Engineering a nanobody against a bacterial cupin protein

The target is a bacterial cupin type-2 domain-containing protein, or possibly one domain of it. Its site combines aromatic residues on strands with a loop rich in proline and histidine.

Target sequence: MELEHWNEEKEGVLSEDAMRRKLEERGYVVNRYVYPPSTYFPPHTHGVDKIDGVLSGRFRLEMGGKSVILEAGDAIAVPKGEVHSAEVVGDEPVVSLDAIK

Starting nanobody: QVQLVESGGGMVQPGGSLRLSCAASGFTFGDAHMSWVRRAPGKGPEWVSTILADDDTASYADSVKGRFTISRDNAKNTLYLQMNSLKPEDTALYYCTATLVDEDYPDYGDRFYWGQGTQVTVSS

The predicted pose of the binder on its target:
Amino acid sequence: MELEHWNEEKEGVLSEDAMRRKLEERGYVVNRYVYPPSTYFPPHTHGVDKIDGVLSGRFRLEMGGKSVILEAGDAIAVPKGEVHSAEVVGDEPVVSLDAIK
Amino acid sequence: QVQLVESGGGMVQPGGSLRLSCAASGFTFGDAHMSWVRRAPGKGPEWVSTILADDDTASYADSVKGRFTISRDNAKNTLYLQMNSLKPEDTALYYCTATLVDEDYPDYGDRFYWGQGTQVTVSS
């Protein structure tokens, strides 16, 4: 389970447009979501390969028995069929770019 | 419209057993990942158990392994949680949840449904 971090020296200032463009160039269809504090997604799978990209807030993702917290500029791949859960932690909402292929 | 209605909660002494049921309607039951999630007073959600849509794979939180069994009956559109060897720490409001599987939509958002919960109280 690998967490990808935004690198401003190579990629420029983080923005919604910049992250969306990066994910679209990888061949993904990208949608924006806002998850309120205390949002919890129980363990589940999906039939598509997905990347969760976080623009703001703190988003805990649990997959394969491991847990990571994504913050602004972080992204993680969630392969199809992989069981995972997710939770908004802290008092701020999560703004996420949800990329599917 | 999707509805999830839990039942079977109640008061029981430590070491006792309860079986929770969740009656589901408004969706194709076999196409959903189903979970039990509990909330103790003043605490956030604690995942208990999940049964997956495709192959009925069941998984459990460490705190309940060996004591709880999740199952479902697709003919009755009903999810179950058999709870044995109950402890005071199991006292909580137990929610049934459904995650609808749809390959055309992302998994987050309006595809997660929750019931109203059924209270389980384990005390002497």

Numbering is sequential along each chain and follows no antibody scheme. All structures and changes in binding described here are computed, not measured.

At the start, the binder's framework residues V37, P45 and W114 surround target Y40, while its W47 and T50 meet target P43. Binder H33 in CDR1 contacts target H44 and T45, and CDR3 residues Y108 and F112 both lie against target F41.

1. If T99→L/D110→E/F112→W is introduced into CDR3, binding is predicted to weaken. Binder T99 originally touches target H44, F112 covers target F41, P42 and H44, and D110 has no steady partner. Enlarging two residues beside the same histidine may crowd it, but the variant cannot be placed reliably. The starting design is kept.

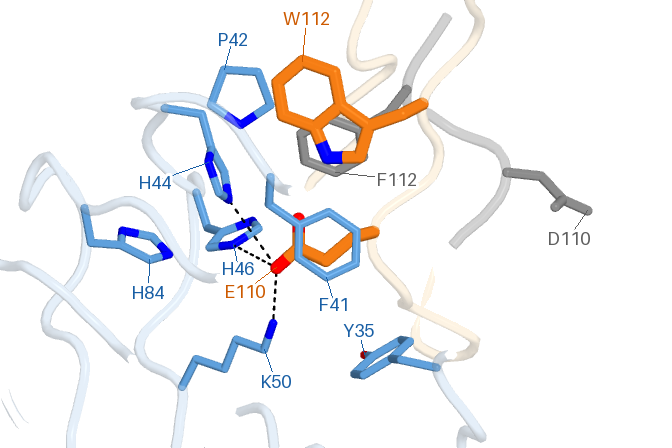
Binder F112→W and D110→E near target F41, P42 and H44, with old side chains gray, new ones orange and target residues blue. Here and below, any dashes link polar atoms that lie close in one sampled model; the discussion ignores those that don't recur across predictions.

2. Following S35→I/L52→V/G109→W/F112→V, the target is predicted to be bound less well than by the starting design. The first three positions only graze the target beforehand. No dependable structure emerges, though valine plausibly covers less of target F41, P42 and H44 than the aromatic ring it replaces.

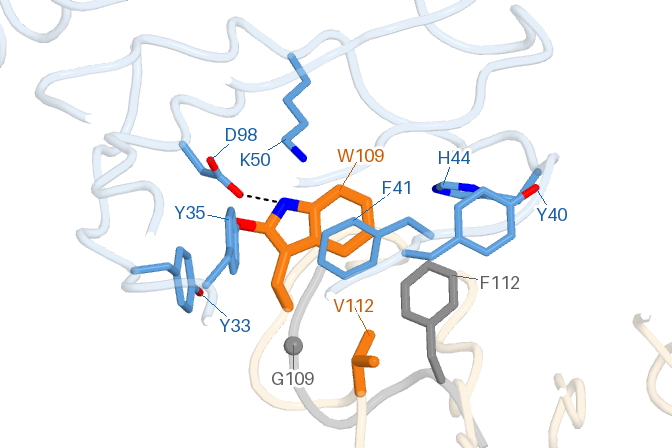
Binder G109→W and F112→V near target Y35, F41 and H44.

3. For the H33→D/T99→L variant, the computed result is a loss relative to the starting design. Both original side chains rest against target H44, and binder H33 also hydrogen-bonds to target T45. Disturbing both may loosen the hold on this loop, although the new contacts are uncertain.

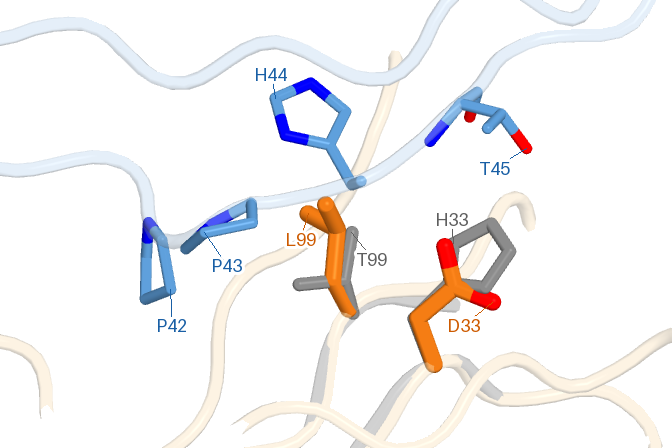
Binder H33→D and T99→L, superimposed near target P43, H44 and T45.

4. If T50→L/F112→W is introduced, binding is expected to weaken. Binder T50 in CDR2 sits against target P43, next to the residues covered by binder F112. Both substitutions add bulk along one loop, but without a trustworthy model neither can be singled out.

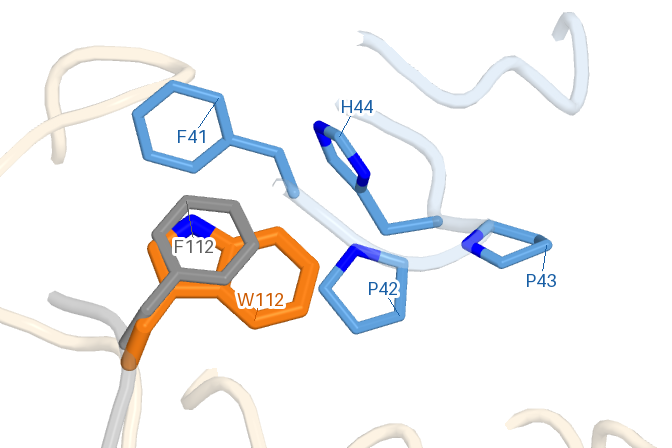
Binder F112→W near target F41, P42, P43 and H44.

5. Following A58→I/D110→E/F112→W, the target is predicted to be bound better than by the starting design. Binder W112 keeps the contacts with target F41, P42 and H44, whose rings may suit its broad indole, while I58 and E110 make no steady contact. Binder D107 gains a hydrogen bond to target Y33 and Y108 reaches target H46, as T99 leaves target H44. Trial 1 shares two of these substitutions, so the difference lies in keeping T99, adding I58, or both. All three are carried forward.

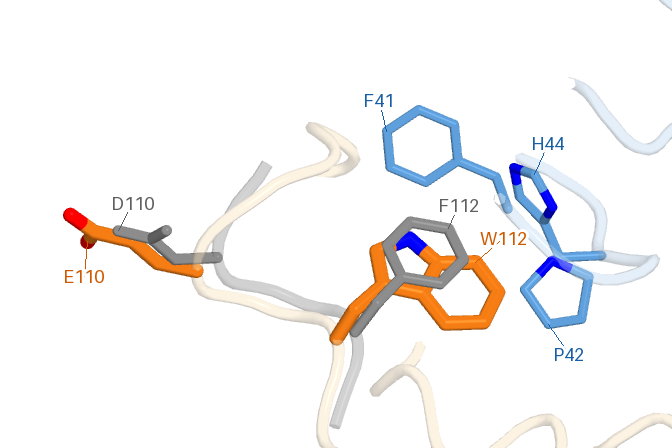
Binder F112→W and D110→E with target F41, P42 and H44.

6. For S35→G/L52→E/P106→L/Y108→P, the prediction is a large loss relative to the best design so far. There, binder S35 touches target P42, L52 skims the loop, and P106 meets target H46, V48 and I100. Binder Y108 nestles among target Y35, F41 and H44 and hydrogen-bonds to target H46, K50 and H84. The new arrangement is unresolved, but proline offers neither an aromatic ring nor a hydroxyl, which probably contributes.

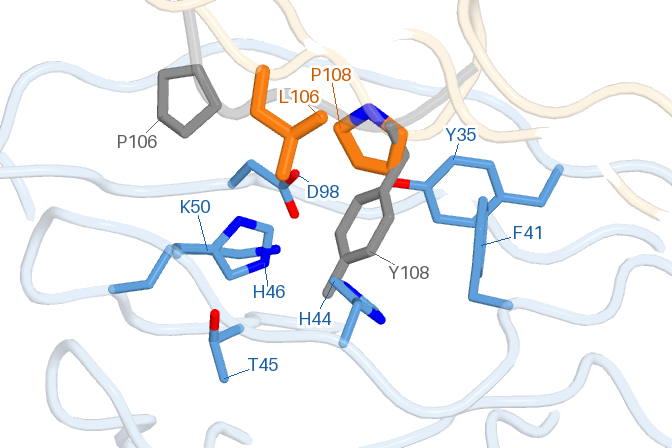
Binder Y108→P and P106→L near target Y35, F41, H46 and K50.

7. If H33→F/P106→T/W112→F is introduced, predicted binding weakens. Phenylalanine cannot make the side-chain hydrogen bonds that binder H33 offers target T45, and the CDR3 changes affect residues lying against target H46 and F41. The variant has no reliable placement to separate these effects.

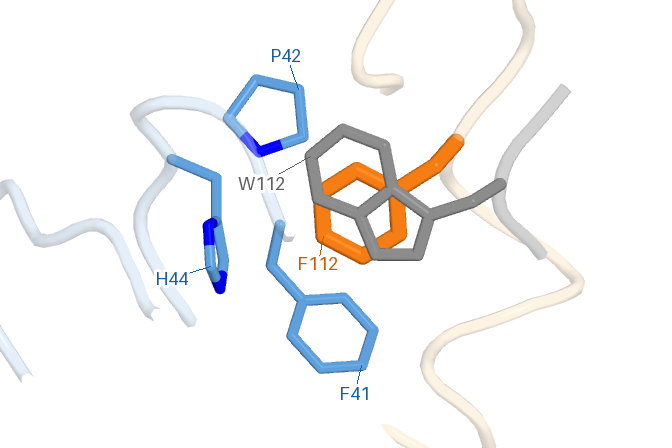
Binder W112→F near target F41, P42 and H44.

8. Following H33→F/P106→T, the target is predicted to be bound far worse than by the best design so far. Contacts with target T45, H46 and V48 are again at stake, and their fate is uncertain. This variant differs from trial 7 only in retaining binder W112, so tryptophan is apparently not preferable to phenylalanine in every setting.

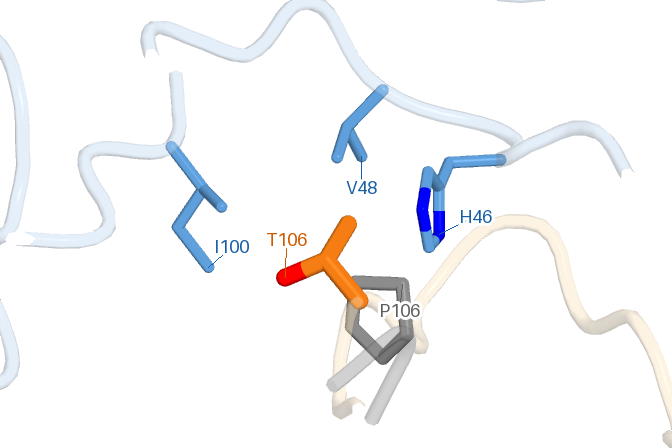
Binder P106→T near target H46, V48 and I100.

9. For Y108→W/W112→Y, the computed result is a loss. Both positions stay aromatic, but binder 108 gives up a hydroxyl suited to target H46, K50 and H84, and 112 offers target F41 and P42 a smaller ring. Shape may matter as well as aromaticity, though no firm structure confirms this.

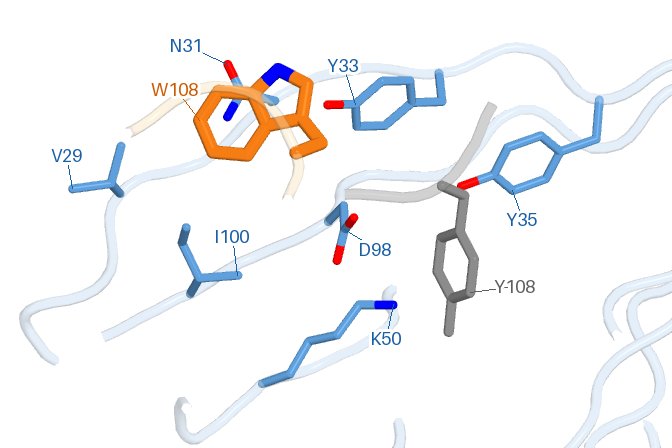
Binder Y108→W, superimposed near target Y33, Y35 and K50.

10. If H33→S/T50→Q/Y108→V is introduced, binding is predicted to weaken greatly. The original residues meet target T45, P43 and F41, respectively, among other partners. The variant's position is unclear, but serine and valine may be too short to replace the rings they succeed.

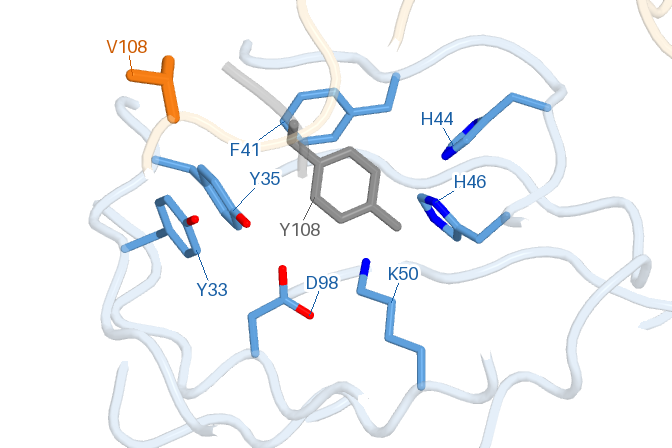
Binder Y108→V, superimposed near target Y35, F41, H46 and K50.

11. Following L52→A/W112→Y, the target is expected to be bound much less well. Binder L52 only brushes the loop and target V83, whereas W112 lies against target F41, P42 and H44. Tyrosine at 112 also features in trial 9 and may fit poorly, but neither trial isolates it or yields dependable contacts.

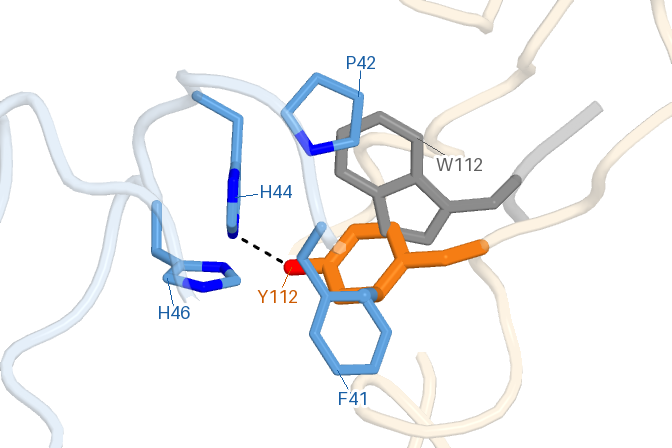
Binder W112→Y near target F41, P42, H44 and H46.

12. For H33→A/T50→W/E103→L, the prediction is a large loss. Alanine lacks the ring that binder H33 presents to target H44 and T45, tryptophan adds bulk beside target P43, and binder E103 has only a glancing contact with target V48 to lose. With the new complex unresolved, the cause remains open.

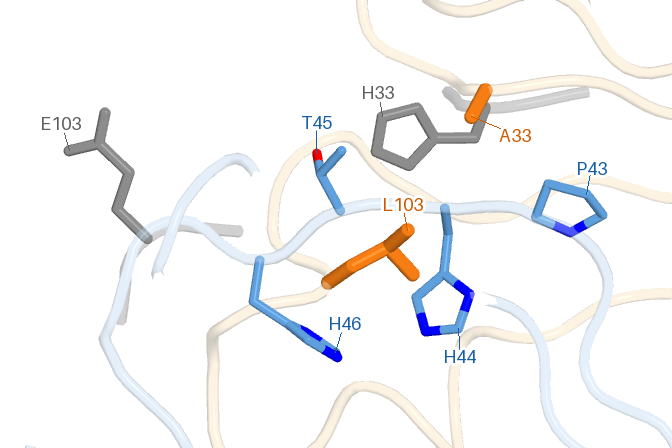
Binder E103→L and H33→A, superimposed with target H44, T45 and H46.

13. If T50→F/P106→S is introduced, predicted binding stays about the same. Binder F50 keeps target P43 and adds V83, while S106 largely gives up proline's packing. The framework gains contacts with target E87 and E62, but hydrogen bonds to target Y33 and the T45 backbone disappear, as does binder S35's contact with target P42. Gains and losses may cancel, and neither substitution is kept.

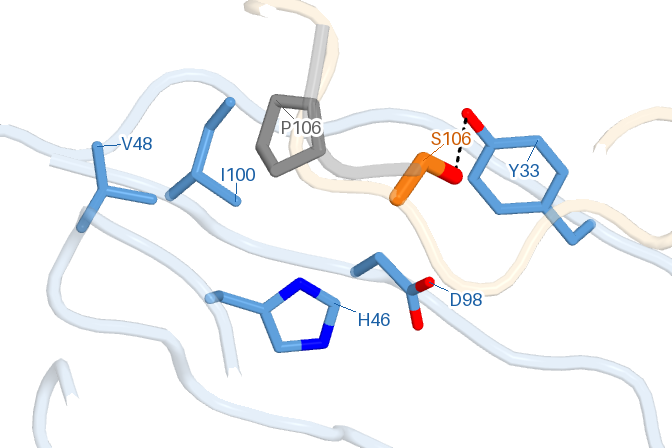
Binder P106→S near target Y33, H46, V48 and I100.

14. Following F29→V/D54→E, the target is predicted to be bound better than by the best design so far. Binder position 29 in CDR1 has no steady contact in either form, and both acids at 54 in CDR2 hydrogen-bond to target T45. Elsewhere, binder E110 settles against target Y33 and Y108 loses its hydrogen bond to target K50. These contacts do not clearly explain the gain. Both substitutions are carried forward.

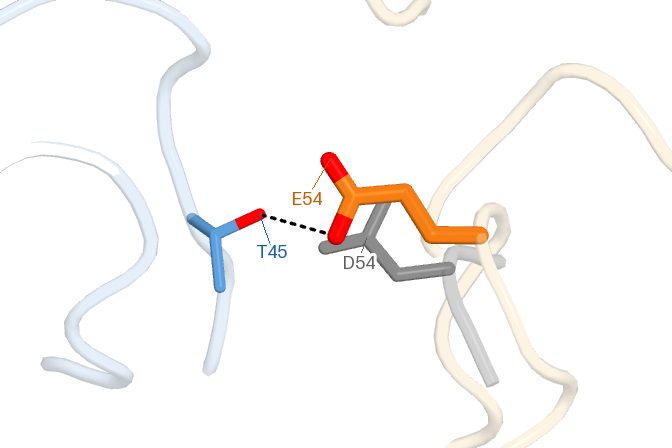
Binder D54→E beside target T45.

15. For H33→Y/Y108→F, the computed result is a large loss. Binder Y108 now hydrogen-bonds to target D52 and H84, and phenylalanine lacks its hydroxyl. Tyrosine at 33 also enlarges the ring beside target H44 and T45. Either change could be responsible, and the variant cannot be positioned with confidence.

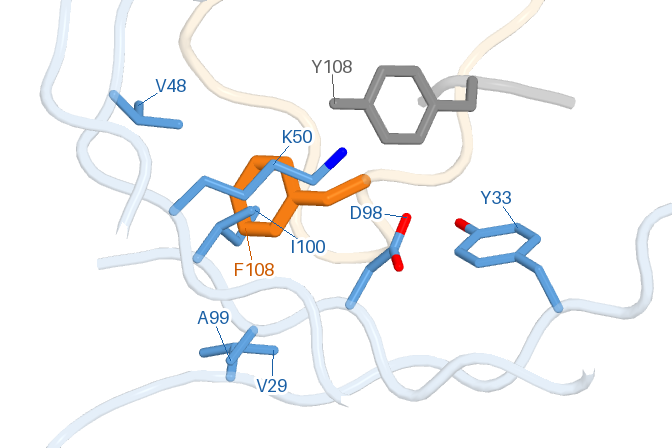
Binder Y108→F, superimposed near target Y33, V48, K50 and I100.

16. If H33→D/S35→Y/E103→Q/P106→A is introduced, binding is predicted to improve. Binder D33 loses histidine's hold on target H44 and T45, Q103 only grazes target G47 and V48, and A106 makes lighter contact than proline. Binder Y35 meets target P42, as serine did, and its ring may suit that proline better. Binder R39 gains a hydrogen bond to the target S38 backbone and P45 reaches target E87, while T50 leaves target P43. The interface seems to shift toward the framework, though no single substitution can be credited. All four are kept.

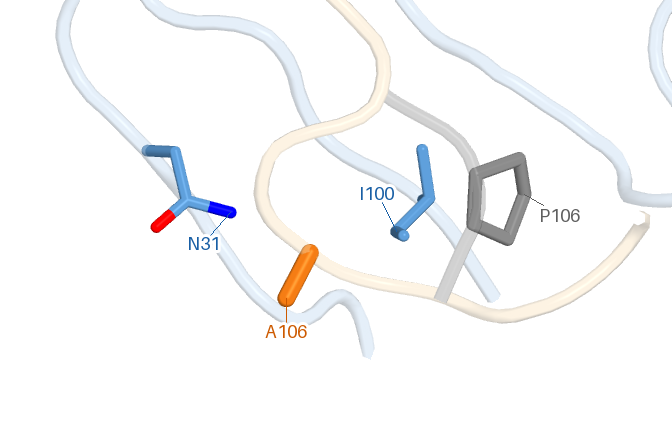
Binder P106→A, superimposed near target N31 and I100.

The best design overall combines the substitutions of trials 5, 14 and 16. It is predicted to bind far better than the start, with moderate confidence in the modelled interface.

Final nanobody: QVQLVESGGGMVQPGGSLRLSCAASGFTVGDADMYWVRRAPGKGPEWVSTILAEDDTISYADSVKGRFTISRDNAKNTLYLQMNSLKPEDTALYYCTATLVDQDYADYGERWYWGQGTQVTVSS

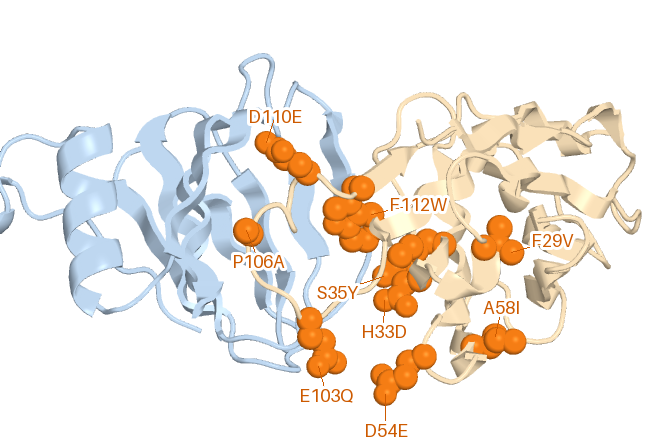
The final complex, with the target pale blue, the binder pale orange and side chains that differ from the start as orange spheres.

The predictions favor a binder that covers the target's Y40 to H44 stretch with aromatic and nonpolar side chains. Binder V37, P45 and W114 enclose target Y40, binder Y35 and W47 meet the prolines, and W112 spans target F41, P42 and H44. Around this core, binder R39 and the D107 backbone supply hydrogen bonds, while Y105, Y108 and E110 rest against target I100, H46 and Y33, respectively.

The predictions also favor keeping tyrosine at binder 108 and avoiding leucine at 99 and valine or tyrosine at 112, although none of these changes is tested alone. Binder positions 33, 50 and 106 appear to depend on their surroundings: replacing H33 accompanies a loss in every combination except the one with Y35, Q103 and A106, so those four substitutions are best taken together.